# Substitutions in a nanobody against an S26 family signal peptidase

The target, an S26 family signal peptidase from Actinomycetes (possibly one domain of it): MIRIAVVDGSSMAPTLRDGDRVLVRRTRRVRRGDITLIAMPAGWILKRVTGLPGDAGVPPGTYHVLGDNADASIDSREFGCVPAAWVYGVVVRLMASSSKPVSG

The starting nanobody, numbered sequentially along its chain: QVQLVESGGGLVQAGGSLRLSCAASGSISDDSARGWYRQAPGKQRELVAAIASDGTAMYADSVKGRFTISRDNAKNTVYLQMNSLKPGDTAVYYCNLLDIDDDDDGVYWGQGTQVTVSS

This is the structural model for those sequences.
């Protein structure tokens, strides 16, 4: 199952920028370094998995996640590891970014 | 369509306890994420606690060891047990959920319940 997500904000900059569209594959198979779409109770977020179950400081059934732009990211540094059940899937492709054409 | 109803708020002296409840009605997927957020006057809404469908919980650092989130799946209800309350816990508490299988963003909020902790 594939879903398109639109990046909102700068927490994953410069890897993903505000307005970028990404393809997300729904999966429970998550590897270190994957960018994941996560269903927090207050809304969807995109973060990179930096810790897996079994790593020091990562409880079973959870992931440690960070935004690529530390200055603009609220992530596991603030809310801790996220339950694996909330990870919808992984980003598999950056589609087109929403840049204005220079001429028509 | 999902409706969320909070209850259990009120006025309590510092050191006291309250138990908040959030009953959900309507059709909810098994994978729904459930949570409690709070907002004090002049501040932004912040996460307090959240719980996954399998019972895995997360907490804000400011409430760890004092608050416990739990869920009763048979009643579609989540609870927040709040112990050792401090005046800094004063806020409107909102329950919410995200239904991961919803076609839209899937986020639903309750109306909020006031918690006031007097010194």
């Amino acid at each position: 199952m594939i879903r398109i997500a639109v990046v909102d904000g700068s927490s994953m900059a410069p890897t993903l920028r505000d307005g970028d569209r990404v393809l997300v594959r729904r999966t429970r198979r998550v590897r270190r370094g994957d960018i994941t779409l996560i269903a927090m109770p207050a809304g969807w977020i995109l973060k990179r998995v930096t810790g897996l179950p079994g790593d020091a400081g990562v409880p079973p059934g959870t992931y440690h996640v960070l935004g690529d732009n530390a200055d603009a990211s609220i992530d596991s540094r603030e809310f801790g590891c996220v339950p694996a059940a909330w990870v919808y899937g992984v980003v598999v492709r950056l589609m087109a970014s929403s840049s204005k054409p220079v001429s028509g | 369509q999902v409706q969320l109803v909070e209850s259990g708020g009120g006025l309590v002296q510092a050191g006291g306890s309250l138990r908040l409840s959030c009953a959900a009605s309507g059709s909810i997927s098994d994978d729904s994420a459930r949570g409690w957020y709070r907002q004090a006057p002049g501040k932004q809404r912040e996460l307090v606690a959240a719980i996954a469908s399998d019972g895995t919980a997360m907490y804000a650092d400011s409430v760890k060891g004092r608050f416990t989130i739990s869920r009763d799946n048979a009643k579609n209800t989540v609870y927040l047990q709040m112990n050792s309350l401090k005046p800094g816990d004063t806020a409107v508490y909102y329950c919410n959920l995200l239904d991961i299988d919803d076609d839209d963003d899937g986020v639903y909020w309750g109306q909020g319940t006031q918690v006031t902790v007097s010194s």

The nanobody starts on a largely nonpolar site, made up of the target's loop from M40 to G43, its flanking strand residues A39 and W44, and a neighbouring patch of F79, P83 and W86. All structures and outcomes here are computed, not measured.

## Trial 1: T56S + D105E

In CDR2, T56 rests on target P83, while the backbone of CDR3's D105 hydrogen-bonds to target W44. The pair yields a binder predicted to grip less firmly than the starting design, which is kept.

S56 stays on P83 and adds a hydrogen bond to target W86, but E105 only grazes W44. Although binder I100 gains a backbone hydrogen bond to target R3, binder A33 and A52 lose packing. The losses apparently outweigh the gains.

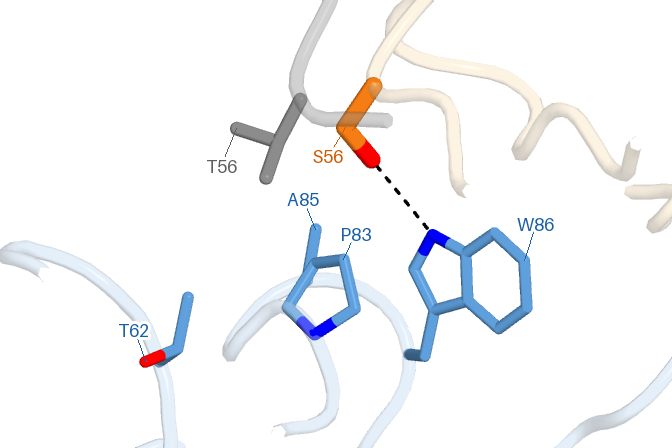
T56S near target P83, A85 and W86, with the old side chain gray, the new one orange and target residues blue. Dashes in these pictures mark polar contacts in a single prediction; the discussion ignores those that don't recur across predictions.

## Trial 2: T56G + N96Y + D105Y

Alongside T56 on target P83 and D105 on target W44, this trial changes CDR3's N96, which packs on target P41 and hydrogen-bonds to its backbone. Predicted binding is far worse, so the starting design stays.

No reliable binding arrangement emerges. Tyrosine may be too bulky beside P41, and glycine has no side chain to offer P83, but the effects cannot be separated.

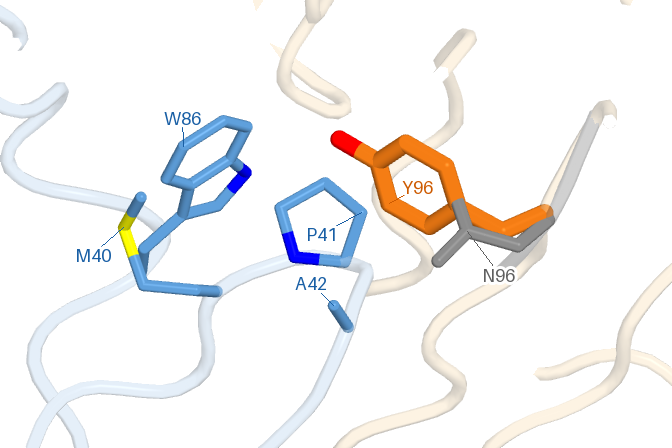
N96Y, laid onto the earlier pose, near target M40, P41, A42 and W86.

## Trial 3: D31Q + L98K

CDR1's D31 forms a salt bridge with target R28, and CDR3's L98 lies against target A39, M40, P41, G43 and W44. The variant's modelled grip neither tightens nor loosens appreciably, and neither substitution is kept.

Q31 loses the salt bridge, which therefore seems dispensable. K98 covers the same residues as leucine, probably using the hydrocarbon part of its side chain.

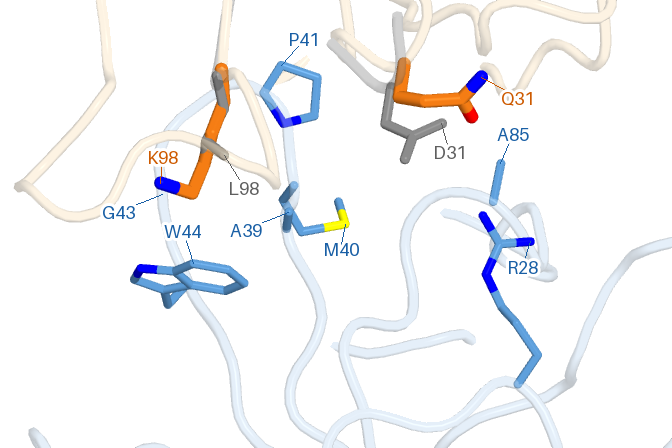
L98K and D31Q with target R28, M40, P41 and W44.

## Trial 4: A33I + M58L + D105E

CDR1's A33 touches target P41 and W86, CDR2's M58 touches target F79 and W86, and D105 has its backbone bond to target W44. The combination is predicted to benefit binding and becomes the best design so far.

I33 extends to target A39 and M40, and L58 also reaches M40, while E105 has no steady contact. In the framework, L47 meets target F79, and D61 forms a backbone hydrogen bond with target E78. Fuller nonpolar packing is a plausible cause, though no substitution can take sole credit.

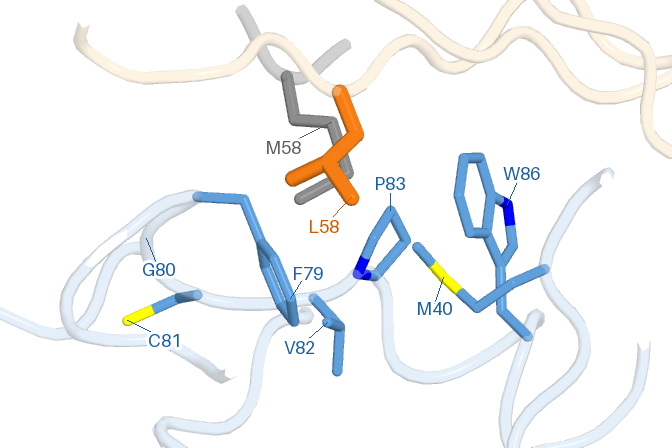
M58L beside target M40, F79, V82 and W86.

## Trial 5: I33V + I100W

I33 packs on target A39, M40, P41 and W86, and CDR3's I100 on target A39 and W44. These substitutions push predicted binding sharply downward and are discarded.

The model finds no dependable placement. Shrinking one nonpolar side chain while enlarging another may upset the fit around A39.

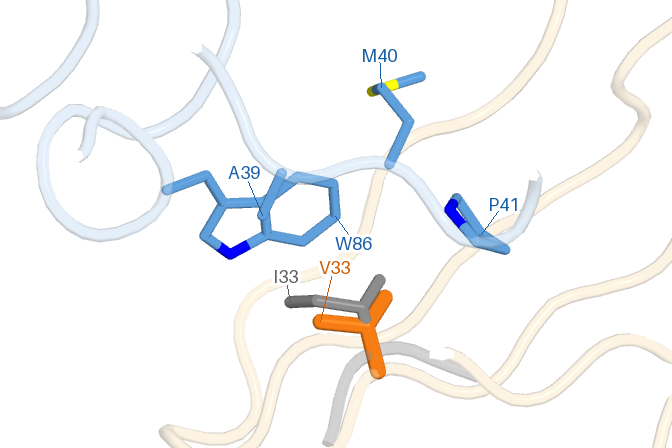
I33V, laid onto the earlier pose, near target A39, M40, P41 and W86.

## Trial 6: T56S + A57T

T56 sits on target P83, and its CDR2 neighbour A57 has no steady contact. The resulting binder is predicted to grip more firmly than the best design so far, and replaces it.

S56 again hydrogen-bonds to target W86, while T57 brushes P83 and W86. Binder N96 recovers its bond to the target P41 backbone, lost in trial 4. These bonds may explain the gain, but T56S also appeared in the unfavorable trial 1, so its company seems to matter.

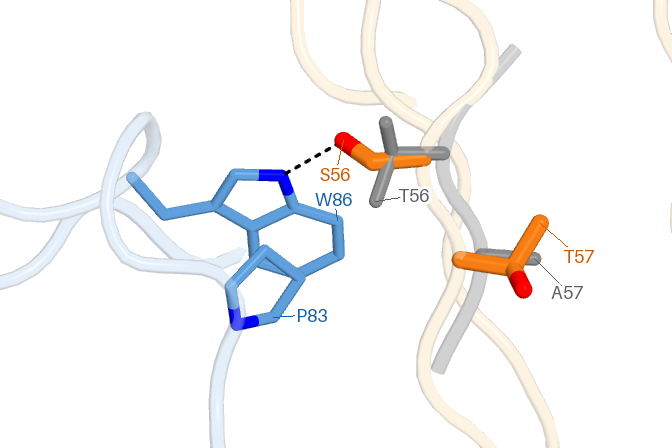
T56S and A57T beside target P83 and W86.

## Trial 7: R34M + D99N

CDR1's R34 only skims target P41, and CDR3's D99 makes no lasting contact. The computed outcome is better, and both substitutions are carried forward.

Neither new residue gains a contact. Instead, binder E105 now forms a salt bridge with target R3 and both packs on and hydrogen-bonds to target W44, while binder Y37 and N96 lose their bonds to the target backbone. Removing the two charges may let CDR3 settle differently.

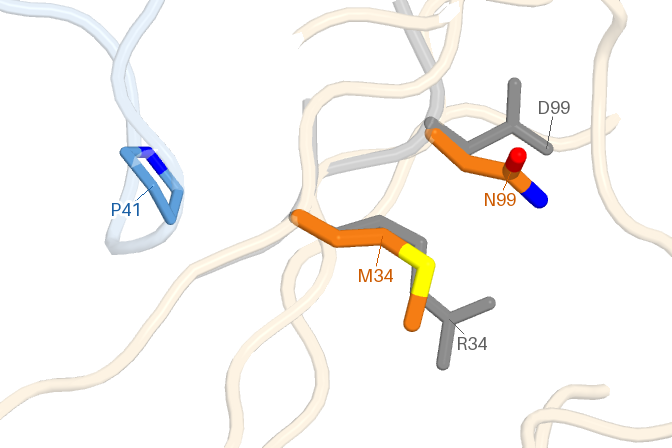
R34M and D99N with target P41.

## Trial 8: S32N + D103Q

Neither S32 in CDR1 nor D103 in CDR3 touches the target steadily. The predicted grip stays about the same, and the pair is not adopted.

The new side chains also stay clear of the target, which probably explains the neutral result. Binder Y37 regains its bond to the target A42 backbone, while binder L98 loses contact with target M40.

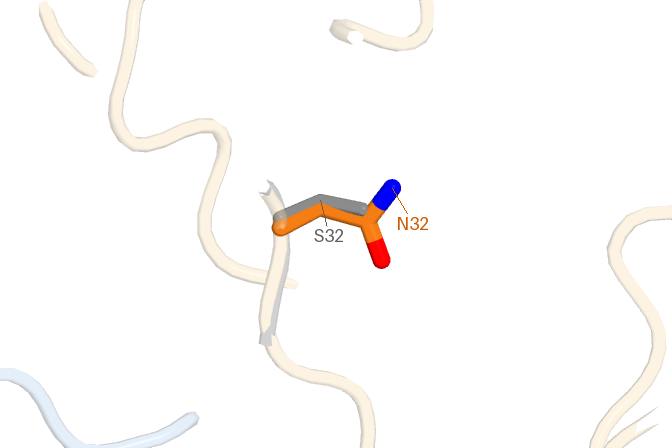
S32N, with no target residue close enough to draw.

## Trial 9: G35R + S56Y

CDR1's G35 makes marginal contact with target P41, while S56 packs on target P83 and bonds to W86. The pair is predicted to be strongly detrimental and is dropped.

No convincing complex forms in the model. Both substitutions put large side chains where small ones lay near the target, so crowding is a reasonable guess.

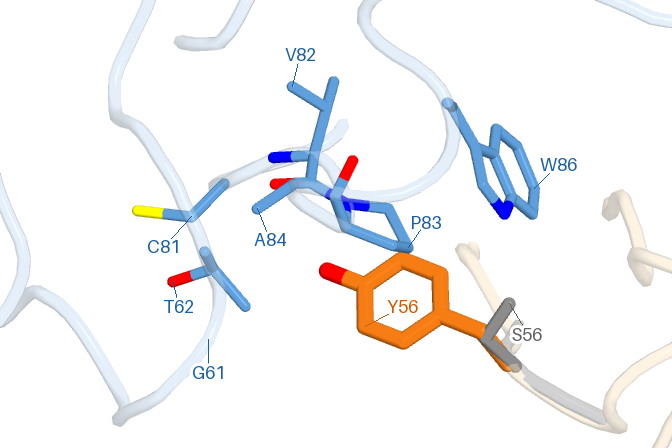
S56Y, laid onto the earlier pose, near target V82, P83 and W86.

## Trial 10: T57Q + N96I + E105F

T57 brushes target P83 and W86, N96 packs on target P41, and E105 engages target R3 and W44. Together the substitutions send computed binding steeply down, and none is retained.

Q57 remains peripheral, and I96 packs on target P41 and A42. F105 still lies against R3 and W44 but forms neither the salt bridge nor the hydrogen bond. Nonpolar contact seems a poor replacement for polar groups here.

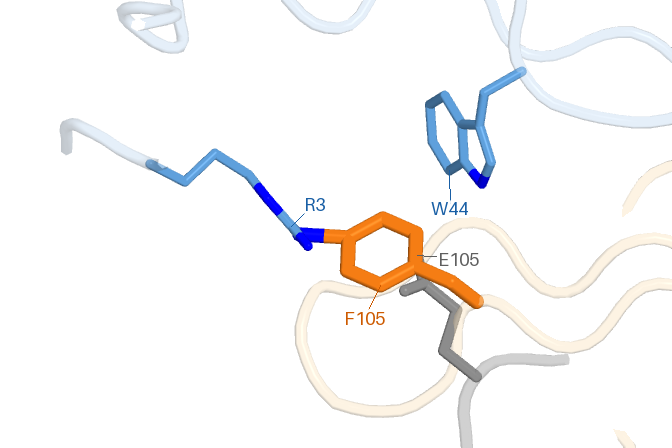
E105F beside target R3 and W44.

## Trial 11: S56T + L58I + N96L

S56 contacts target P83 and W86, L58 nestles among target M40, F79, V82 and W86, and N96 rests on target P41. This binder is expected to grip far less firmly than the best design so far and is set aside.

Its position on the target is uncertain. Earlier designs accommodated T56, so suspicion falls on isoleucine's branching close to the backbone at 58, or the lost amide at 96.

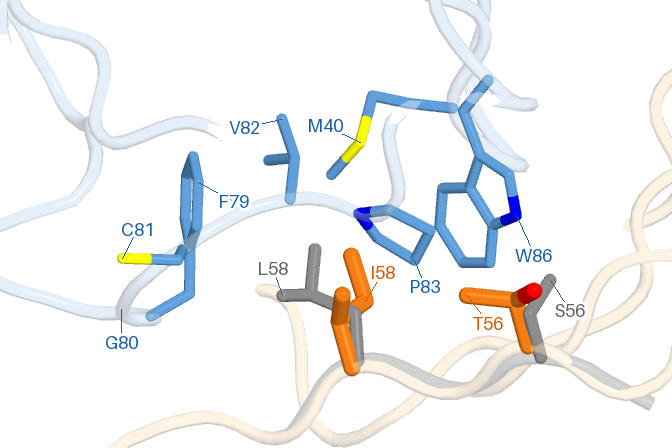
L58I and S56T, laid onto the earlier pose, near target M40, F79, P83 and W86.

## Trial 12: G35A + L58F

G35 lies at the edge of target P41, and L58 sits between target M40, F79, V82 and W86. The prediction is much worse, and the best design so far stands.

Again there is no trustworthy placement. An aromatic ring may overfill the space at 58, or position 35 may lack room even for a methyl group.

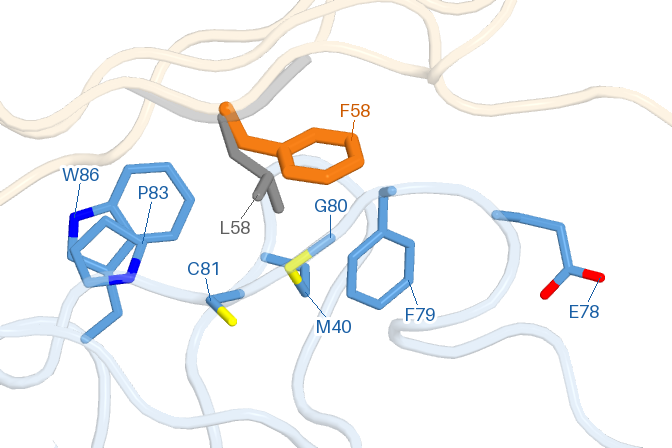
L58F, laid onto the earlier pose, near target M40, F79 and W86.

## Trial 13: S32N + L97I + D103Q

S32 and D103 have no steady target contact, and CDR3's L97 only grazes target P41. The modelled grip tightens, making this the best design so far.

The new residues contact no more than the old, but binder Y37 and N96 regain hydrogen bonds to the backbone of target A42 and P41, respectively. Because S32N + D103Q was neutral in trial 8, L97I makes the difference in this background. It may act by adjusting the strand that carries N96 and L98.

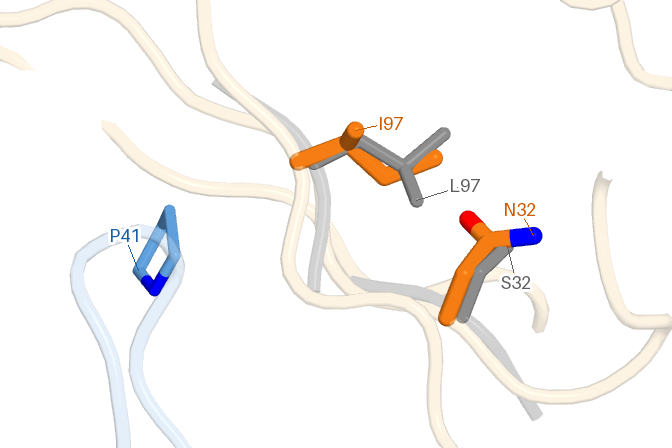
L97I and S32N with target P41.

## Trial 14: N96E + I97Q + L98N

N96 bonds to the target P41 backbone, and I97 skims that residue. L98 packs along target A39 to W44 and shares a backbone hydrogen bond with P41. The set is predicted to be highly detrimental and is rejected.

E96 packs on target P41 and A42 without the hydrogen bond, and Q97 stays marginal. N98 bonds to the backbone of target M40 and G43 but packs only on P41. The new bonds probably cannot repay the lost nonpolar cover and a charge placed against the loop.

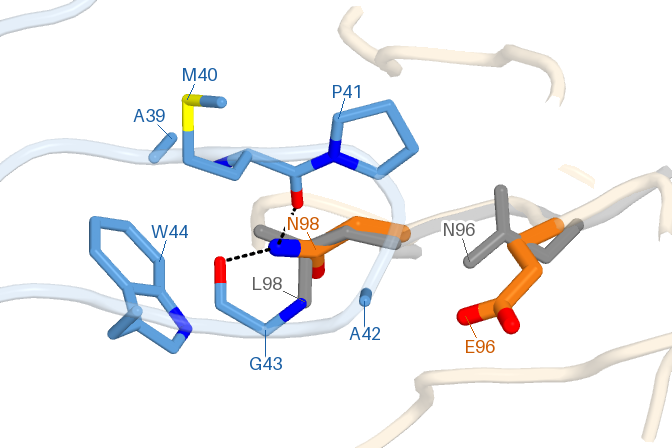
L98N and N96E along the target stretch from A39 to W44.

## Trial 15: L58Q + Y59L

L58 packs on target M40, F79, V82 and W86, while the adjacent Y59 lightly touches target E78 and F79. The pair drives predicted binding far downward and is not kept.

Q58 bonds to the F79 backbone but gives up M40 and V82, and L59 has no steady contact. Binder L47 and D61 also lose their hold on F79 and E78. A polar amide seems ill suited to this greasy patch, although losing the tyrosine may contribute.

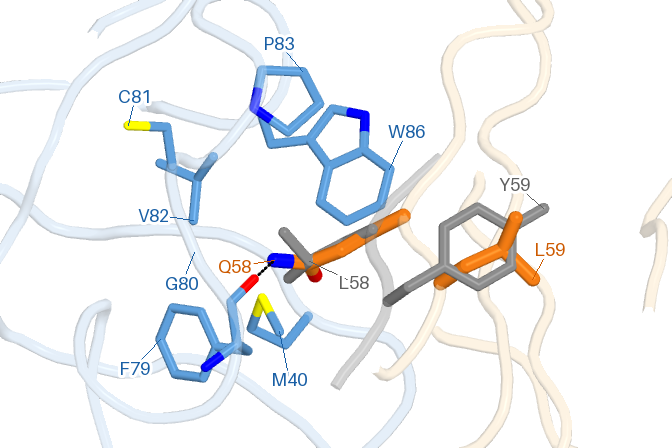
L58Q and Y59L near target M40, F79, V82 and W86.

## Trial 16: N96I + L98I

N96 and L98 both pack on the target's P41 loop and hydrogen-bond to its backbone. The variant is predicted to hold far less firmly than the best design so far, which remains.

The model cannot place it reliably. Isoleucine lacks the hydrogen-bonding amide at 96, and at 98 its early branch may fit less well than leucine or lysine.

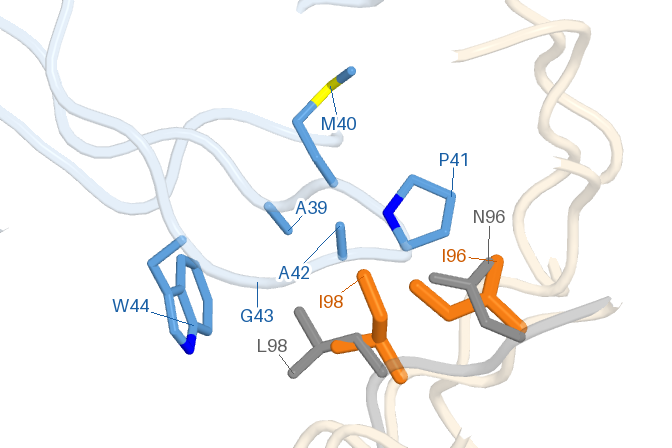
L98I and N96I, laid onto the earlier pose, along target A39 to W44.

## Trial 17: I33V + T57A + Y59F

I33 packs on target A39, P41 and W86. T57 lightly touches target P83 and W86, as Y59 does target E78 and F79. The computed result is worse, and the substitutions are dropped.

V33 no longer reaches A39, while A57 and F59 remain peripheral. Binder D101 gains a salt bridge with target R26, but binder N96 and L98 lose their bonds to P41, suggesting that the loop is less well seated.

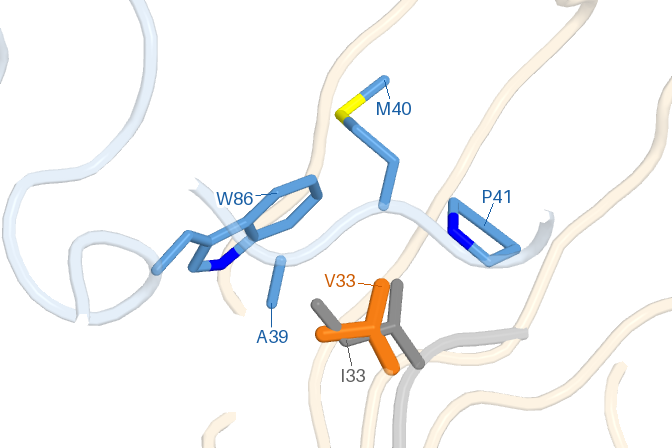
I33V beside target A39, M40, P41 and W86.

## Trial 18: I33L + I100W

I33 lies on target A39, P41 and W86, and I100 on target W44. The predicted grip loosens, so neither substitution is kept.

L33 adds target M40, and W100 adds A39 and W86, yet binder L98 loses its backbone bond to P41. Broader contact may come at the cost of a precise fit.

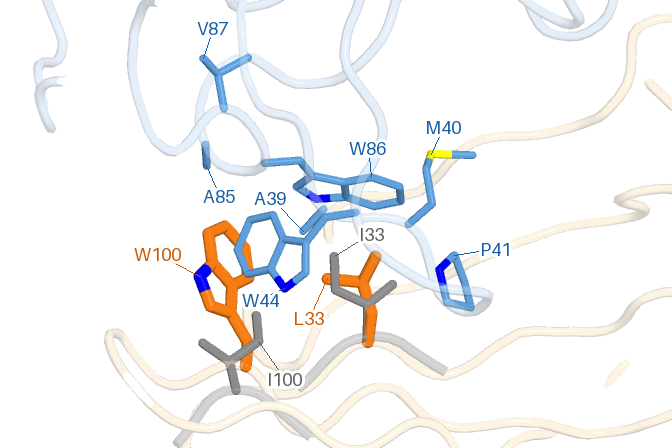
I33L and I100W among target A39, M40, P41, W44 and W86.

## The final design

The best design overall comes from trial 13 and carries S32N + A33I + R34M + T56S + A57T + M58L + L97I + D99N + D103Q + D105E. It has a confidently modelled interface and is predicted to bind far better than the start.

Its sequence: QVQLVESGGGLVQAGGSLRLSCAASGSISDDNIMGWYRQAPGKQRELVAAIASDGSTLYADSVKGRFTISRDNAKNTVYLQMNSLKPGDTAVYYCNILNIDDQDEGVYWGQGTQVTVSS

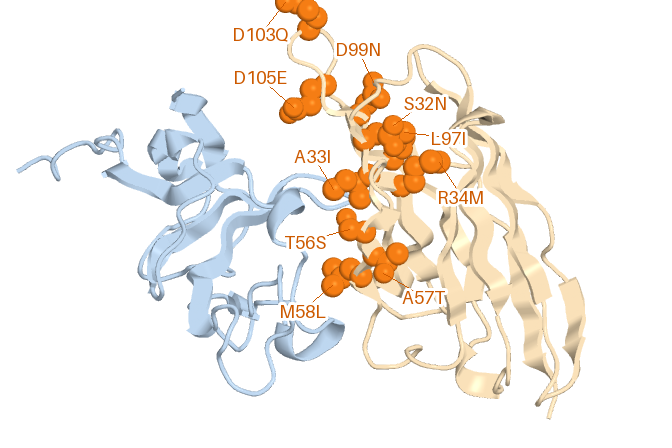
The final complex, with the target pale blue, the binder pale orange and side chains that differ from the start as orange spheres.

## What this target wants from a binder

The predictions favor medium-sized nonpolar side chains at the centre: binder I33 between target A39, P41 and W86, L58 against target M40, F79, V82 and W86, L98 along the P41 loop, and I100 on target W44. Lysine also appears tolerable at 98.

Around this core, they favor well-placed polar groups. Binder Y37 and N96 bond to the target loop's backbone, the small S56 bonds to target W86, and the acidic E105 engages target R3 and W44. Positions with little contact, such as 97, can help indirectly.

The predictions discourage enlarging G35, putting glycine or tyrosine at 56, replacing N96, or using tryptophan at 100. They also disfavor valine or leucine at 33, isoleucine, phenylalanine or glutamine at 58, and isoleucine or asparagine at 98. Each was tried only alongside other substitutions, so these cautions are inferences.